# Reshaping a minibinder against TerB

A phenylalanine sits on a helix of the tellurite resistance protein TerB, offering its aromatic ring to whatever docks beside it. Here that partner is a 78-residue minibinder, which lays its first helix along the site and reaches the ring with its second helix as well.

Target sequence: MEDTDLVASLIPAIEQQLESPETPFVKKTYERLMKDEETDEEDVLYMMAICLADESNRMFIDKRDFDIARYKELLDALPEIPQG

Starting binder: SQEERYASKRAGIIIARQVARTLIKVTEEELAKVDAKIAAGGTPELEEMKKLLLMIRKDLQALEKELIAALAELDRNH

All structures and all shifts in binding described here come from computation, not experiment.

The ring belongs to TerB's Phe60, and the binder's Val19, Leu23 and Leu63 start out against it. Further along, the binder's Ile15 nestles among TerB's Gln17, Thr23, Phe66 and Tyr71, while its Arg10 pairs with TerB's Glu22. Each variant is compared with the reference, the best design so far, and its substitutions carry forward only if it becomes the new reference.

## Histidine in place of Arg10

With histidine in place of Arg10, the design is expected to be a much weaker binder. Arginine forms a salt bridge with TerB's Glu22. Histidine still touches that glutamate and hydrogen-bonds to it, but it is shorter and usually uncharged, and the binder's Ile14 loses its own contact with Glu22. A hydrogen bond seems a poor replacement for the charge pair, and Arg10 stays.

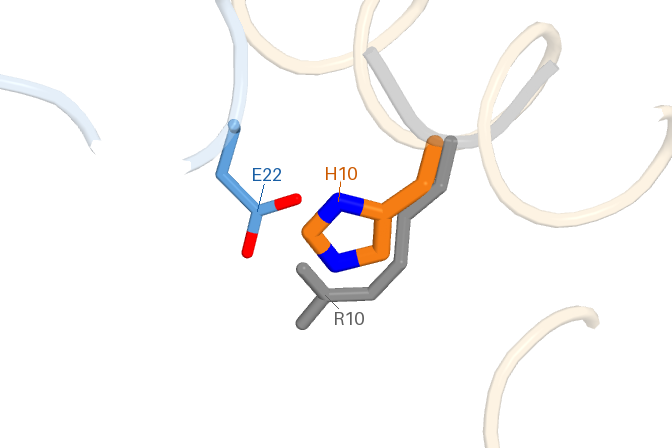
Histidine (orange) in place of Arg10 (gray), with the target's Glu22 in blue. In every panel, a dashed line is a polar contact in that particular model; the description keeps to bonds found in a majority of the models.

## Aspartate in place of Glu30, arginine in place of Leu63

Together, aspartate in place of Glu30 and arginine in place of Leu63 are predicted to leave binding about the same. The shorter acid still touches TerB's Met1 but gives up a hydrogen bond to Thr4. Arginine rests against TerB's Phe60 as leucine does, perhaps using the hydrocarbon part of its side chain. Neither substitution is kept.

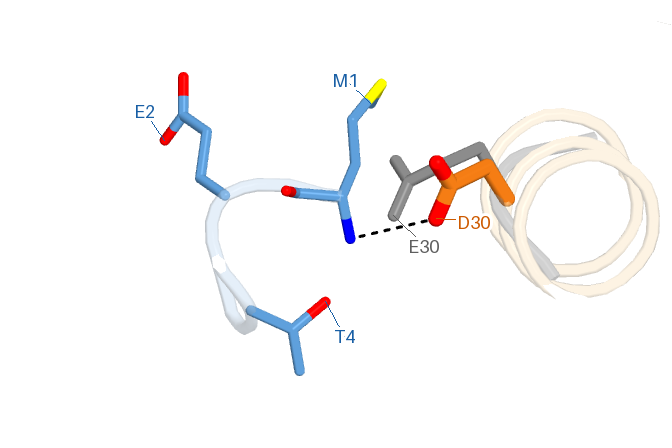
Aspartate in place of Glu30, beside TerB's Met1, Glu2 and Thr4.

## Glutamate in place of Ala69

Glutamate in place of Ala69 is expected to have little effect on affinity. This position on the second helix makes no lasting contact with TerB in either form, so the new charge has no obvious partner there. The starting design remains the reference.

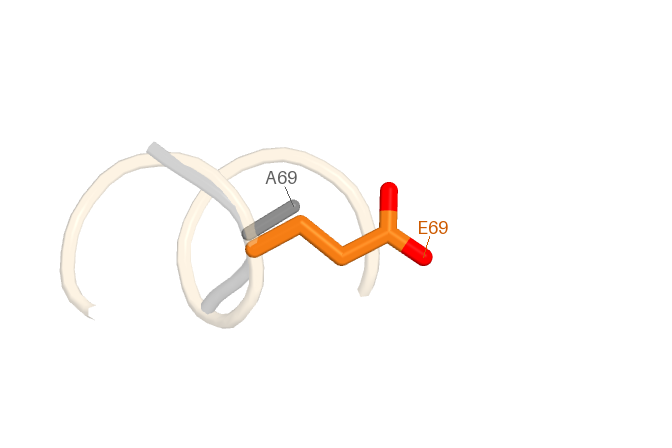
Glutamate in place of Ala69, with no target residue near enough to be drawn.

## Isoleucine in place of Ser8, valine in place of Ala16

Pairing isoleucine in place of Ser8 with valine in place of Ala16 is predicted to impair binding severely. In the reference, Ser8 only grazes TerB's Ile68, and Ala16 sits against TerB's Met59. The variant cannot be placed reliably on the target, so its contacts are unknown. Both new side chains are larger and branch near the backbone, which could crowd the interface, but either might be responsible. Both are dropped.

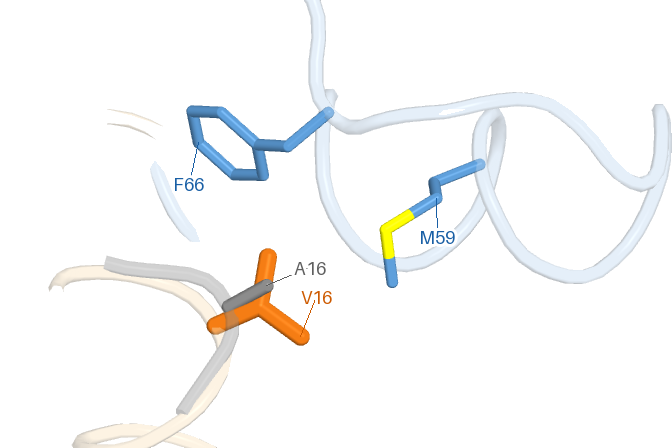
Valine in place of Ala16, with TerB's Met59 and Phe66.

## Tyrosine in place of Ile15

Tyrosine in place of Ile15 is expected to reduce affinity sharply. Isoleucine fits among TerB's Gln17, Thr23, Phe66 and Tyr71, whereas the tyrosine variant yields no trustworthy bound structure. The pocket probably lacks room for a long, rigid ring tipped with a hydroxyl. Ile15 is retained.

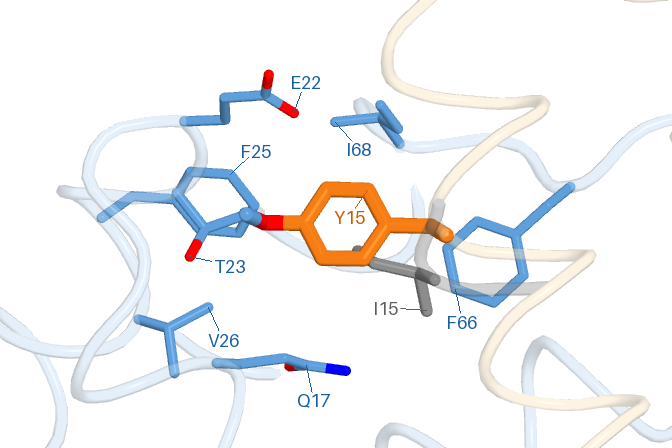
Tyrosine in place of Ile15, among target residues including Gln17, Thr23 and Phe66.

## Tyrosines in place of Arg10 and Val19

A variant with tyrosine in place of both Arg10 and Val19 is expected to be a far weaker binder. It removes the charge that pairs with TerB's Glu22 and puts a large ring where valine meets TerB's Leu10, Leu52, Ser56 and Phe60. No dependable docking arrangement emerges. Lost charge, crowding or both could account for this, and the reference is unchanged.

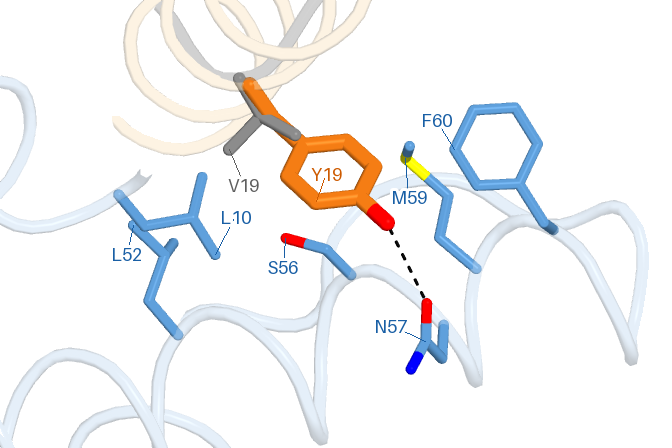
Tyrosine in place of Val19, with target residues including Leu10, Leu52, Ser56 and Phe60.

## Glutamate in place of Gln2, alanine in place of Thr27

The combination of glutamate in place of Gln2 and alanine in place of Thr27 is predicted to improve binding. Neither position touches TerB consistently, before or after, so the contacts offer no explanation. The benefit may lie within the binder: alanine favors helices more than threonine does, and an acid suits a helix's amino end. Their separate effects are unknown, and both pass into the new reference.

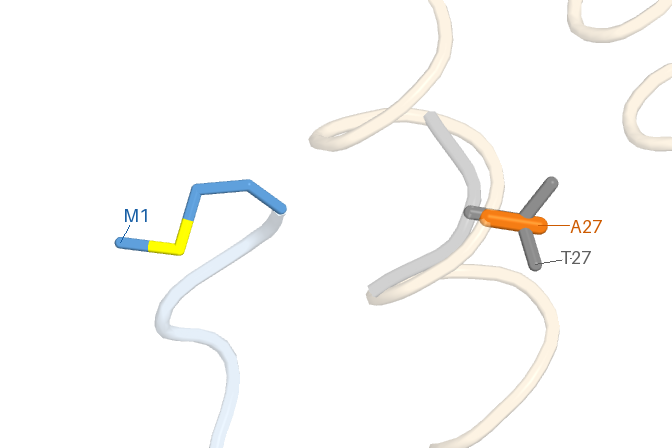
Alanine in place of Thr27, shown with TerB's Met1.

## Isoleucine in place of Thr22

Isoleucine in place of the binder's Thr22 is expected to enhance affinity. In the current reference, threonine leans on TerB's Leu10, while isoleucine also reaches Ser9 and Ala13 on the same target helix. It keeps threonine's branched shape but trades the hydroxyl for more hydrocarbon, which may suit this largely nonpolar patch. This variant becomes the reference.

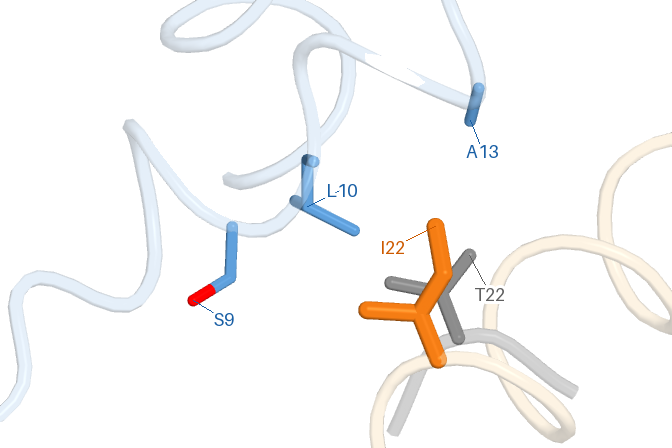
Isoleucine in place of Thr22, facing TerB's Ser9, Leu10 and Ala13.

## Tryptophan in place of Ala11

Putting tryptophan in place of Ala11 is predicted to impair binding greatly. Alanine simply touches TerB's Ile68. Tryptophan keeps that contact, spreads over the target's Glu22, Thr23, Pro24 and Phe25, and hydrogen-bonds to the backbone of Glu22.

Meanwhile, the binder's Ile14, Ile15 and Val19 lose touch with TerB's Glu22, Thr23 and Phe60, respectively. The large ring seems to win its own contacts by levering the helix out of position. Ala11 stays.

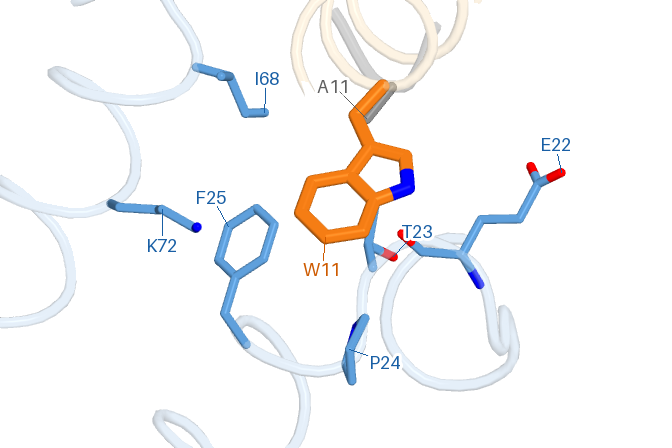
Tryptophan in place of Ala11, with target residues including Glu22 through Phe25 and Ile68.

## Tyrosine in place of Leu23

Little change in affinity is expected from tyrosine in place of Leu23. Tyrosine preserves leucine's contact with TerB's Phe60, reaches its Leu10 and hydrogen-bonds to its Asn57. The binder's Val19 also picks up TerB's Ser56. There appears to be room for a ring, though the new hydrogen bond may only repay the cost of shedding water. The reference keeps leucine.

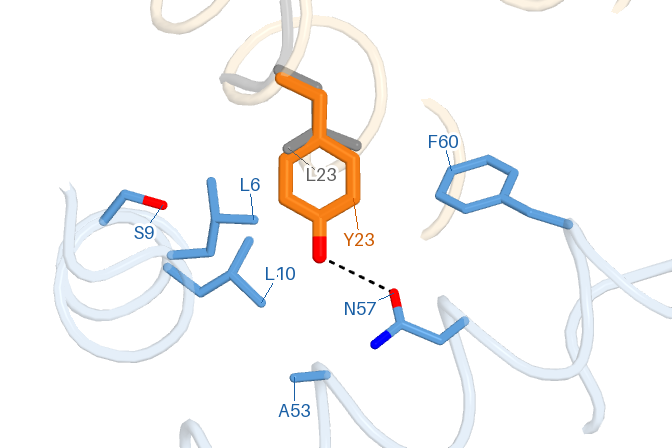
Tyrosine in place of Leu23, near target residues including Leu10, Asn57 and Phe60.

## Phenylalanine in place of Ala16

Phenylalanine in place of Ala16 is expected to make a much weaker binder. The ring retains alanine's contact with TerB's Met59 and extends to Phe60, but the binder's Val19, Leu23 and Leu60 all part from Phe60. It probably intrudes on a cluster that already fits closely, and the substitution is discarded.

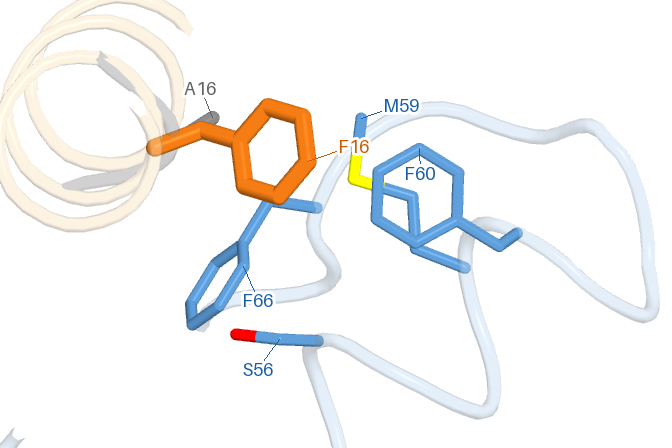
Phenylalanine in place of Ala16, with TerB's Ser56, Met59, Phe60 and Phe66.

## Phenylalanine in place of Leu63

Phenylalanine in place of Leu63 is predicted to improve binding. Leucine meets only TerB's Phe60, while the ring covers Met59 too, and elsewhere the binder's Gln18 gains a contact with TerB's Gln16. Met59 and Phe60 are the same target residues that phenylalanine reaches from position 16. Coming from the second helix, it can apparently join them without displacing its neighbors. This is the new reference.

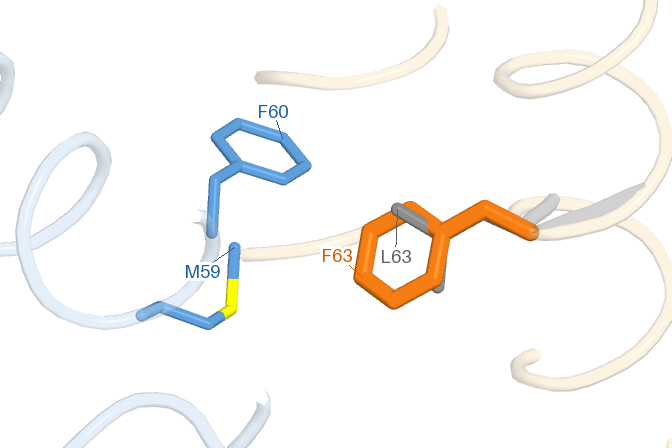
Phenylalanine in place of Leu63, beside TerB's Met59 and Phe60.

## Serine in place of Ile22

With serine in place of the binder's Ile22, predicted binding stays about level. Serine only brushes TerB's Ser9, Leu10 and Ala13, where isoleucine sits snugly, and the binder's Leu60 loses contact with TerB's Phe60.

These losses do not explain the outcome, and they caution against crediting isoleucine's advantage over threonine to packing alone. Threonine may simply suit this helical position less well than either alternative. Isoleucine remains in the reference.

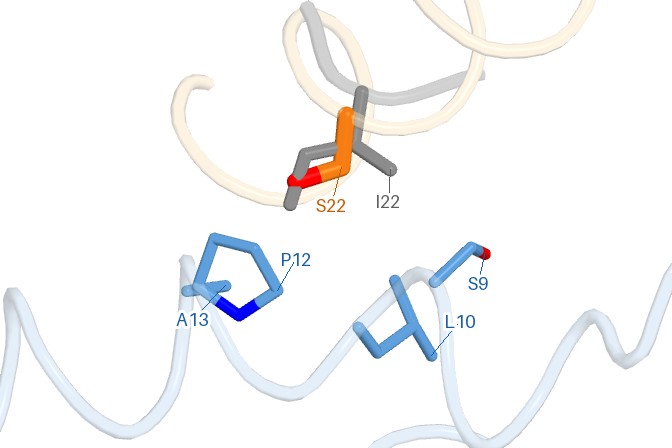
Serine in place of Ile22, facing TerB's Ser9, Leu10, Pro12 and Ala13.

## Aspartate in place of Glu30

On its own, aspartate in place of Glu30 is expected to leave affinity essentially unchanged. In this background both acids hydrogen-bond to TerB's Thr4, suggesting that the target's terminal loop can accommodate either length. Glu30 is kept.

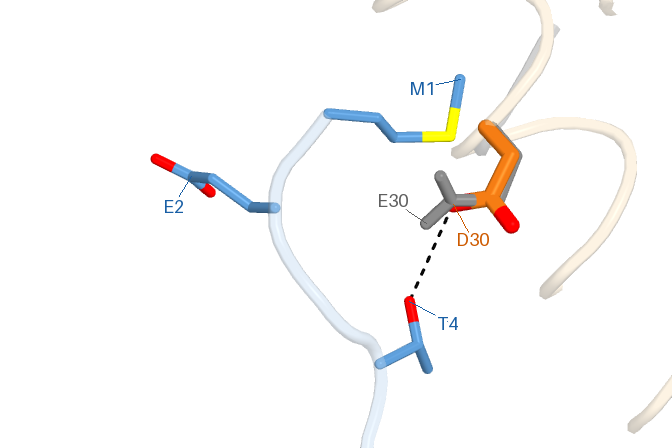
Aspartate in place of Glu30, with Met1, Glu2 and Thr4 of the target.

## Leucine in place of Ile15

Leucine in place of Ile15 is expected to reduce affinity. It meets the same target residues, Gln17, Thr23, Phe66 and Tyr71, although the binder's Gln18 slips away from TerB's Gln16. Leucine and isoleucine are equal in size and differ in where they branch, so this pocket seems sensitive to shape as well as bulk. The reference stands.

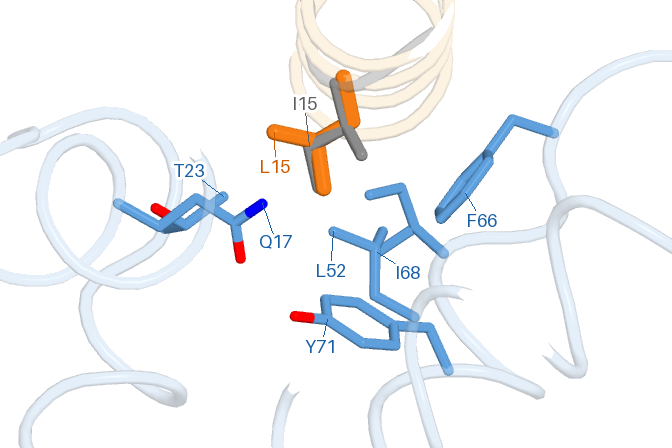
Leucine in place of Ile15, among target residues including Gln17, Thr23, Phe66 and Tyr71.

## Valine in place of Arg10, leucine in place of Ala11

Valine in place of Arg10, together with leucine in place of Ala11, is predicted to impair binding. Valine loses the salt bridge to TerB's Glu22 and finds no steady partner. Leucine keeps alanine's contact with TerB's Ile68 and adds Glu22 and Thr23, but the binder's Ile14, Ile15 and Gln18 lose the target's Glu22, Thr23 and Gln16, respectively. Both lost charge and added bulk are plausible causes, and neither substitution is adopted.

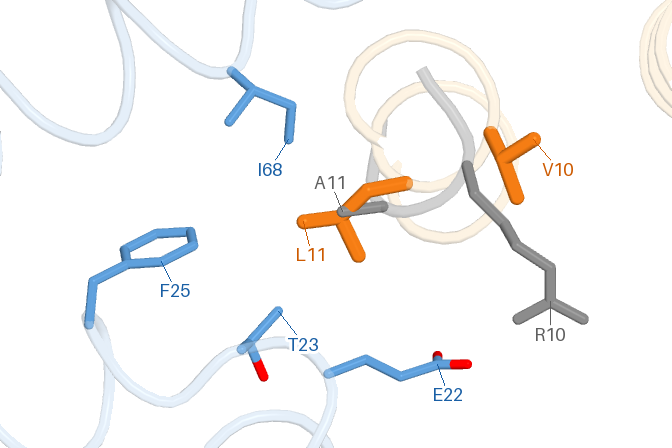
Valine in place of Arg10 and leucine in place of Ala11, with TerB's Glu22, Thr23, Phe25 and Ile68.

## The resulting design

The best design carries glutamate in place of Gln2, isoleucine in place of Thr22, alanine in place of Thr27 and phenylalanine in place of Leu63. It is expected to be a far stronger binder than the starting design, and its interface is modelled with confidence.

Final binder: SEEERYASKRAGIIIARQVARILIKVAEEELAKVDAKIAAGGTPELEEMKKLLLMIRKDLQAFEKELIAALAELDRNH

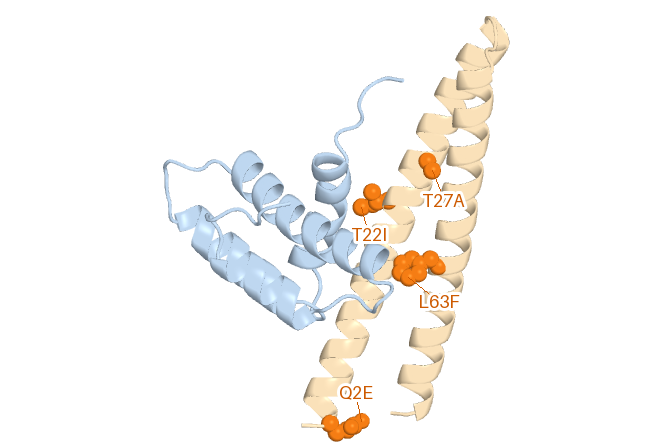
The final complex, with TerB in pale blue, the binder in pale orange and the side chains that differ from the start as orange spheres.

## What TerB wants from a binder

The predictions favor a closely fitted first helix. That means arginine at binder position 10 to pair with TerB's Glu22, isoleucine at 15 for the pocket by TerB's Phe66 and Tyr71, and small alanines at 11 and 16 against TerB's Ile68 and Met59. Compact valine is the safer choice at 19, although its only replacement comes with a second substitution.

Around TerB's Met59 and Phe60, they favor nonpolar cover from the binder's Leu23 and Leu60, with phenylalanine at 63. Other binder positions look more forgiving: 22 takes isoleucine or serine, 23 accepts tyrosine, and 30 takes either acid. Away from the interface, the binder's Glu2 and Ala27 are favored as a pair.

The predictions argue against giving up Arg10, reshaping Ile15 or placing large rings at 11 and 16. Above all, they disfavor a side chain that gains contacts for itself while its neighbors lose theirs.